The starting design was an 83-residue helical minibinder that lay with its third helix across the strands and loops of its target, a eukaryotic DNA helicase Pif1-like 2B domain-containing protein.

Target sequence: MPRRSRMYWSADRARDGSARDQSTLTDHPPEYLHSINIPSLPPSELALKVGAPIMLIWNLRQEGGLCNGTRLIITGLYDWNITARIIAGDYKAAEYTIPRVPLETTEGQLSFTLRRVQFPIRLCFAMTINKS

Starting binder: SEELRRRAREILERYFPNGPSDYVLDALRDIKKRDADDILYAAIYQKWKEKGIKPDSKKIDKIVDEILQKLKDIGYYKGEPDD

Predicted starting complex, target first:
């Protein structure tokens, strides 16, 4: 049976220099990294439920309608991915698979590069269902 | 190939009983080693958090390296280094 609700944690790492030695990333406590909320990154913690409206914040497929800003409804919560359908007036959305992706801050956003591995989504609480 | 995908899924099922979807398997095959490391790391990190186990990055990195080496050994994962 697929889960109806699930908490998803990101895996966060700071990159202050060479990416070869991950053991040297101890200058940034994990709690600090998880507390960082920047519009270009998904939240570190995603409390997701089947039926929840979400917005994609990353271009997953150029040819599939899975673009930054695409709105979807979650249909399934799994170990490696979630599934969701596009919310569109004219769009009869098939079920799409959304995986976690590694996302990095850009230069100048922080004094270091934050690499967050998480679903590239945000919850979209202001969903409107049109009837007419 | 279908046989190669099946063998890759069998390897991952040793670590994740429900295994990844075909979409995730295809993504792991075609990405750079750096990104493959992070995706597998995050999956193990998630599992440990759900079980109340404090994630240990060195132990998780070791498991990730084992998985990627097994996938590379069967020819599923190429492991191209970053440029």
């Amino acid at each position: 049976m697929p889960r109806r609700s699930r908490m998803y944690w990101s895996a966060d790492r700071a990159r202050d220099g060479s990416a070869r030695d991950q053991s040297t990333l101890t200058d940034h406590p994990p709690e600090y990294l998880h507390s960082i909320n920047i519009p270009s990154l998904p939240p570190s913690e995603l409390a997701l439920k089947v039926g929840a409206p979400i917005m994609l914040i990353w271009n997953l497929r150029q040819e599939g309608g899975l673009c930054n800003g695409t709105r979807l409804i979650i249909t399934g919560l799994y170990d490696w991915n979630i599934t969701a359908r596009i919310i569109a007036g004219d769009y009869k959305a098939a079920e799409y698979t959304i995986p976690r992706v590694p996302l990095e801050t850009t230069e100048g956003q922080l004094s270091f590069t934050l690499r967050r591995v998480q679903f590239p989504i945000r919850l979209c609480f202001a969903m409107t269902i049109n009837k007419s | 190939s279908e046989e190669l995908r099946r063998r890759a899924r069998e390897i991952l099922e040793r670590y994740f009983p429900n295994g990844p979807s075909d979409y995730v398997l295809d993504a792991l095959r075609d990405i750079k080693k750096r990104d493959a490391d992070d995706i597998l790391y995050a999956a193990i990190y998630q599992k440990w958090k759900e079980k109340g186990i404090k994630p240990d990055s060195k132990k998780i990195d070791k498991i990730v390296d084992e998985i990627l080496q097994k996938l590379k050994d069967i020819g599923y994962y190429k492991g191209e280094p970053d440029d």

One end of that helix faced the target's Arg13, Arg15 and Arg115, the middle lay over Pro102, Val117 and Trp80, and the other end reached the strand from Arg6 to Trp9. All structures and effects on binding here were computed from a model of the interface, not measured. Each variant was compared with the template, the best design up to that point.

Lys47Tyr replaced a binder lysine that formed a salt bridge with the target's Asp79, close to Arg6. With this replacement, predicted affinity fell. The tyrosine found no steady partner and the binder shifted, suggesting that the lost charge pair had helped position it.

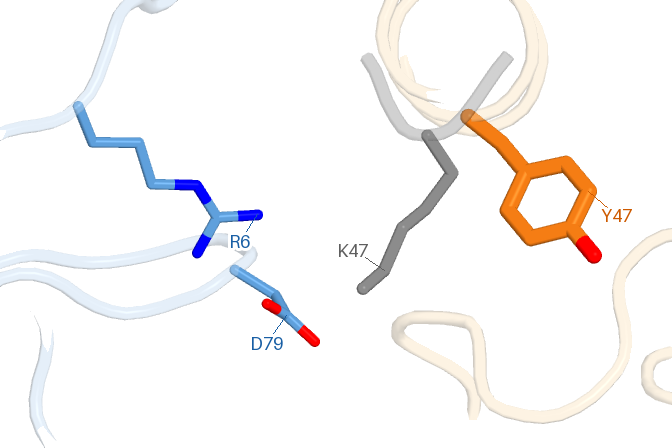
Lys47Tyr near the target's Arg6 and Asp79, with the old side chain gray, the new one orange and target residues blue. Throughout, dashed lines are the polar contacts of just the one model drawn; the discussion ignores those that don't recur across predictions.

Asp38Val removed the binder's salt bridges to the target's Arg13 and Arg115. The variant was predicted to be affinity-reducing. Valine rested against the target's Pro102, Arg115 and Val117, but nonpolar contact apparently could not substitute for a negative charge between two arginines.

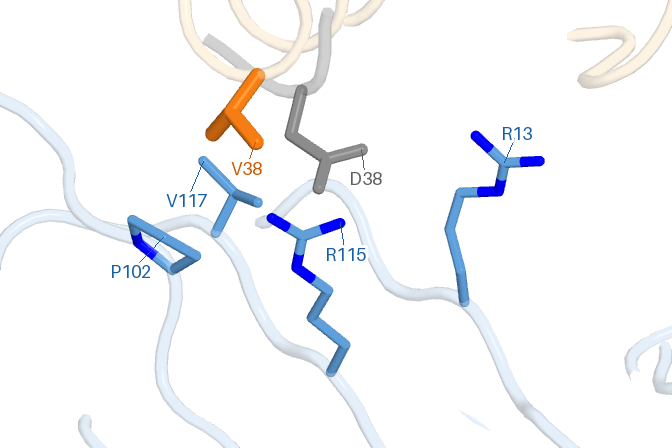
Asp38Val with the target's Arg13, Pro102, Arg115 and Val117.

Tyr45Lys changed a binder residue that leaned on the target's Trp9. It was expected to raise affinity, and became the template. The lysine hydrogen-bonded to the target's His34 and the backbone of Ser10, so a long, flexible donor probably suited this spot better than a ring.

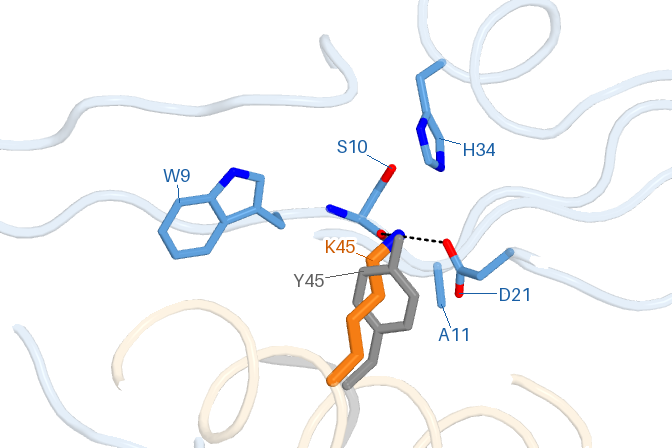
Tyr45Lys beside the target's Trp9, Ser10 and His34.

Asp38Ser returned to the binder aspartate bridging the target's Arg13 and Arg115. It yielded a binder predicted to grip less firmly than the template. Serine kept a hydrogen bond to Arg115 but, like valine, had no charge, the likely shortcoming of both.

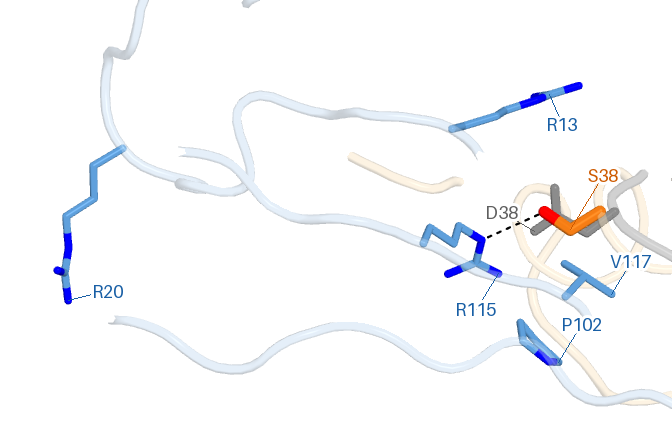
Asp38Ser with the target's Arg13 and Arg115.

Phe16Met altered a binder loop residue that touched the target's Trp80. In this variant, the modelled association was weaker. Methionine made no lasting contact, perhaps because a flexible chain settled against tryptophan less readily than a flat ring.

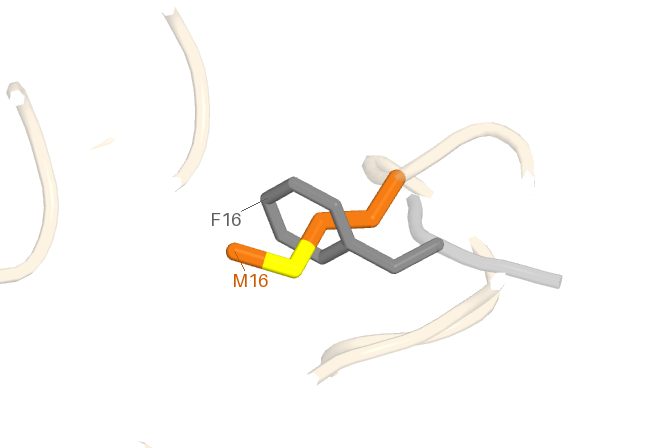
Phe16Met, with the old binder laid onto the new pose and no target residue close enough to draw.

Glu13Asp shortened a side chain in the binder's first helix that had no steady contact with the target. The computed strength of binding grew, and the replacement was carried forward. Aspartate made no contact either, but the binder's Asn18 gained hydrogen bonds to the target's Asp79 and, through its backbone, Trp80. The benefit may have come from a resettling of that loop.

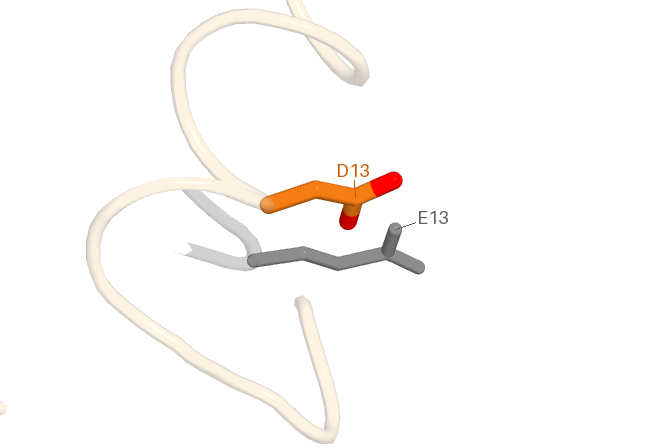
Glu13Asp, with no target residue close enough to draw.

Asp35Arg reversed the charge of a binder residue that lay against the target's Pro102 and paired with Arg115. With it, predicted affinity fell sharply. The new arginine sat near Arg115, presumably turning attraction into repulsion, and the binder's Asn18 also lost its hydrogen bonds.

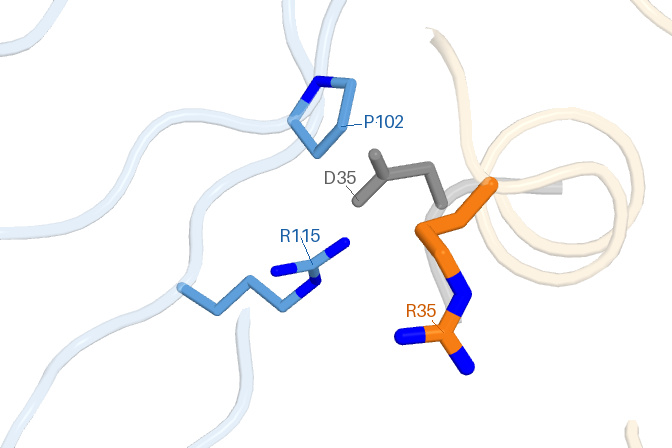
Asp35Arg near the target's Pro102 and Arg115.

Asn18Gly removed the side chain of the binder loop residue that hydrogen-bonded to the target's Asp79 and Trp80. The prediction was strongly affinity-reducing. Glycine held neither partner, and its flexibility may also have loosened the loop.

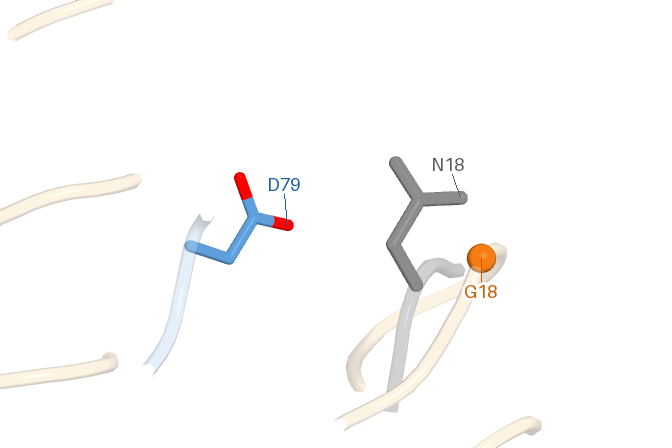
Asn18Gly beside the target's Asp79.

Ile31Gly changed a different binder loop, at a residue without steady target contacts. It was expected to raise affinity, and joined Tyr45Lys + Glu13Asp in the template. Glycine also stayed clear of the target, but the binder's Tyr23 now met Trp80 and hydrogen-bonded to Asn81, while its Asp37 paired with Arg13. Binder Phe16 lost its contact and Asn18 its hydrogen bonds. A more pliable loop may have let the helices seat differently.

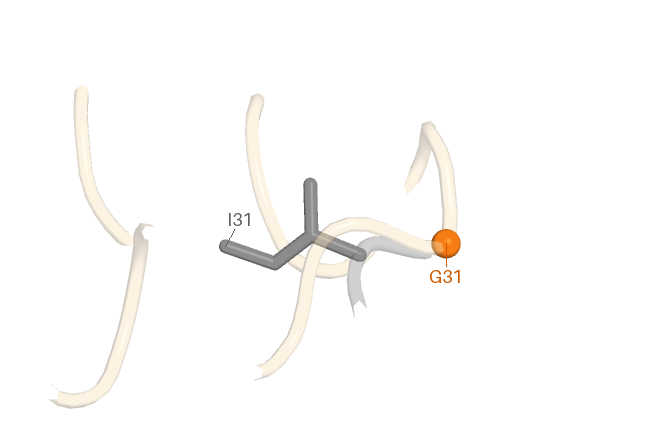
Ile31Gly, with the old binder laid onto the new pose and no target residue close enough to draw.

Ala42Glu enlarged a binder residue tucked against the target's Trp80 and Val117. It yielded a binder predicted to grip far less firmly. The model could not place this variant with confidence, so its contacts were unknown, but a larger, charged group probably did not fit that nonpolar space.

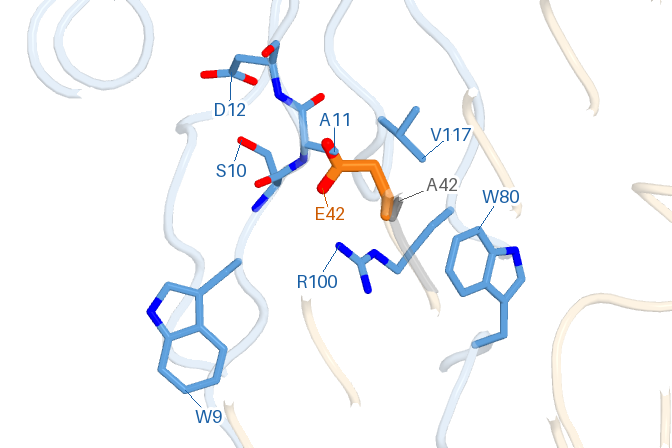
Ala42Glu laid onto the earlier design's pose, with target residues including Trp80, Arg100 and Val117.

Arg34Trp replaced a binder arginine lying against the target's Arg15 and Arg115. In this variant, the predicted association was about as strong as in the template. Tryptophan still touched Arg15, and removing the positive charge brought no evident gain, suggesting that it had cost little.

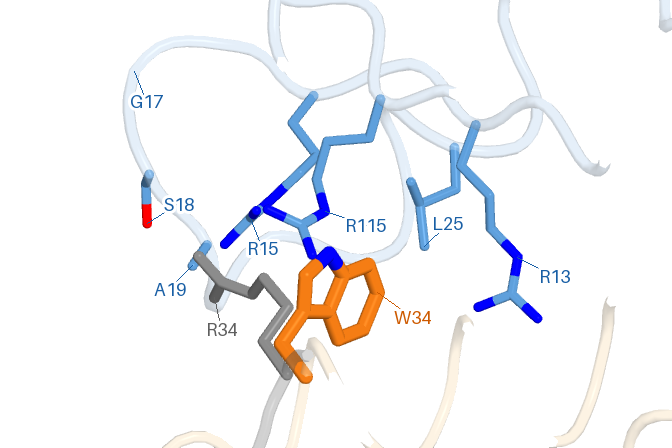
Arg34Trp among target residues including Arg13, Arg15 and Arg115.

Asp61Thr changed a residue in the binder's fourth helix that by now only grazed the target's Arg13. The computed strength of binding persisted at roughly the same level. Threonine just brushed the target's Arg20, so both residues seemed too peripheral to matter much.

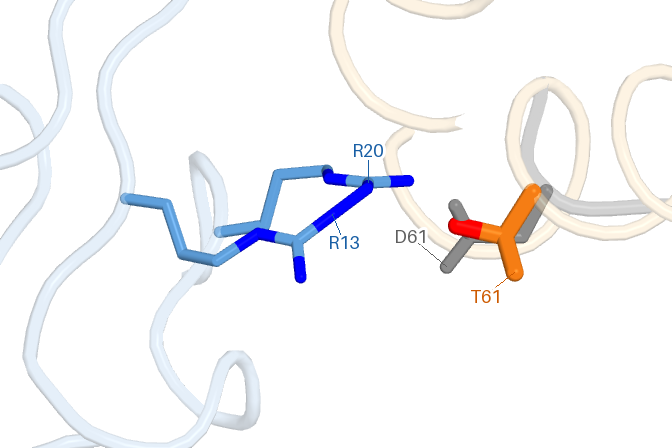
Asp61Thr near the target's Arg13 and Arg20.

Glu50Lys reversed the binder charge that paired with the target's Arg6. With this replacement, predicted affinity dropped. Lysine found a salt bridge to the target's Asp79 but remained near Arg6, and the binder's Lys45 and Gln46 lost backbone hydrogen bonds to Ser10 and Met7. The new pairing apparently did not repay the weakened hold on that stretch.

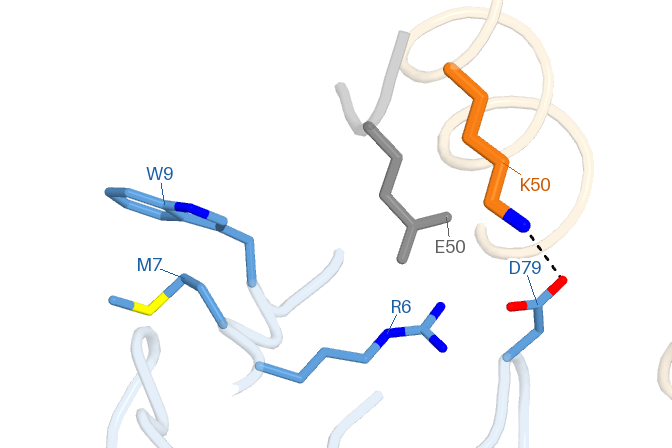
Glu50Lys with the target's Arg6, Met7, Trp9 and Asp79.

Ile39Arg put a charge where the binder's isoleucine nestled against the target's Trp80 and Pro102. It was predicted to be strongly affinity-reducing. Arginine kept both contacts and hydrogen-bonded to the backbone of the target's Arg100, while binder Tyr23 lost its bond to Asn81. A long, charged chain was probably a poor match for this nonpolar patch.

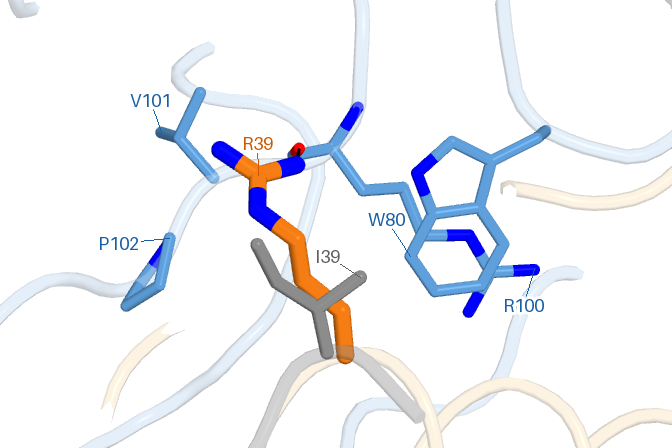
Ile39Arg against the target's Trp80, Arg100 and Pro102.

Ile39Ala trimmed the same isoleucine between the target's Trp80 and Pro102. It was expected to lower affinity greatly. Alanine reached only Trp80, and binder Tyr23 came away from the target's Trp80, Asn81 and Pro99. Taken with the arginine result, this suggested a need for both bulk and nonpolar character.

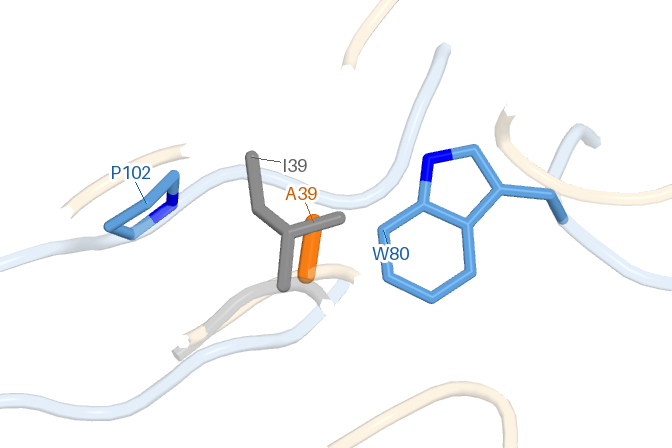
Ile39Ala with the target's Trp80 and Pro102.

Arg34Ile revisited the binder arginine beside the target's Arg15 and Arg115. It yielded a binder predicted to grip about as firmly as the template. Isoleucine hardly reached Arg115, while binder Asp38 gained a salt bridge to Arg20 and Asp37 lost one to Arg13. As with tryptophan, the position appeared tolerant.

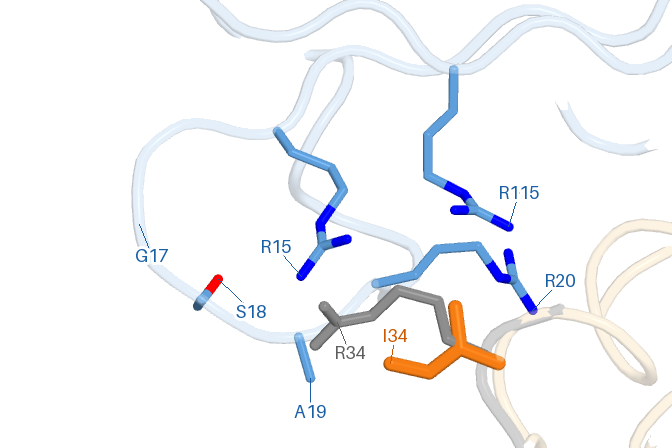
Arg34Ile near target residues including Arg15, Arg20 and Arg115.

Asn18Asp added a charge to a binder residue that now only skimmed the target's Asp79 and Trp80. In this variant, the modelled association was weaker. Aspartate formed a salt bridge with the target's Arg6 and hydrogen bonds involving the backbone at Asp79 and Trp80, but sat near Asp79's like charge. The binder shifted, losing Tyr23's hold on Trp80 and Asn81 and Asp37's on Arg13, which may have outweighed the additions.

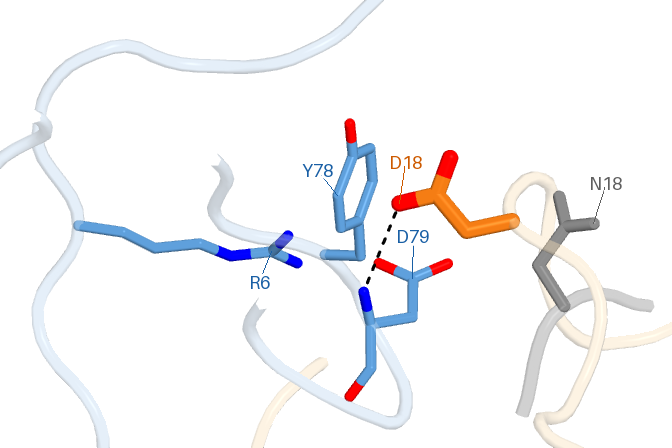
Asn18Asp with the target's Arg6, Tyr78 and Asp79.

The best design overall carried Glu13Asp + Ile31Gly + Tyr45Lys. It was predicted to bind far better than the starting design, with a confidently modelled interface.

Final binder: SEELRRRAREILDRYFPNGPSDYVLDALRDGKKRDADDILYAAIKQKWKEKGIKPDSKKIDKIVDEILQKLKDIGYYKGEPDD

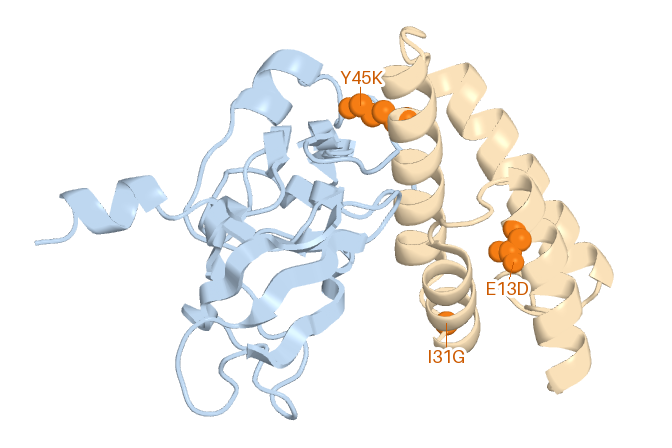
The final complex, with the target pale blue, the binder pale orange and the side chains that differ from the start as orange spheres.

Against this target, the predictions favored a nonpolar center flanked by matching charges. The patch formed by the target's Trp80, Pro102 and Val117 suited a bulky hydrophobic residue at binder position 39 and a small one at 42, with the binder's Tyr23 alongside. The target's Arg13 and Arg115 called for acidic partners, notably at binder positions 35 and 38, and its Arg6 for another at 50. Lysine at binder position 45 supplied hydrogen bonds to the target's Ser10 backbone and His34, next to the untested Gln46, which held the neighboring strand.

Elsewhere on the binder, the predictions preferred keeping Phe16, Asn18 and Lys47, allowed latitude at 34 and 61, and favored Asp13 and Gly31, seemingly for indirect reasons. They argued against putting charges in the nonpolar center, hollowing it out, or neutralizing or reversing the acids paired with the target's arginines, even when the replacement made new contacts of its own.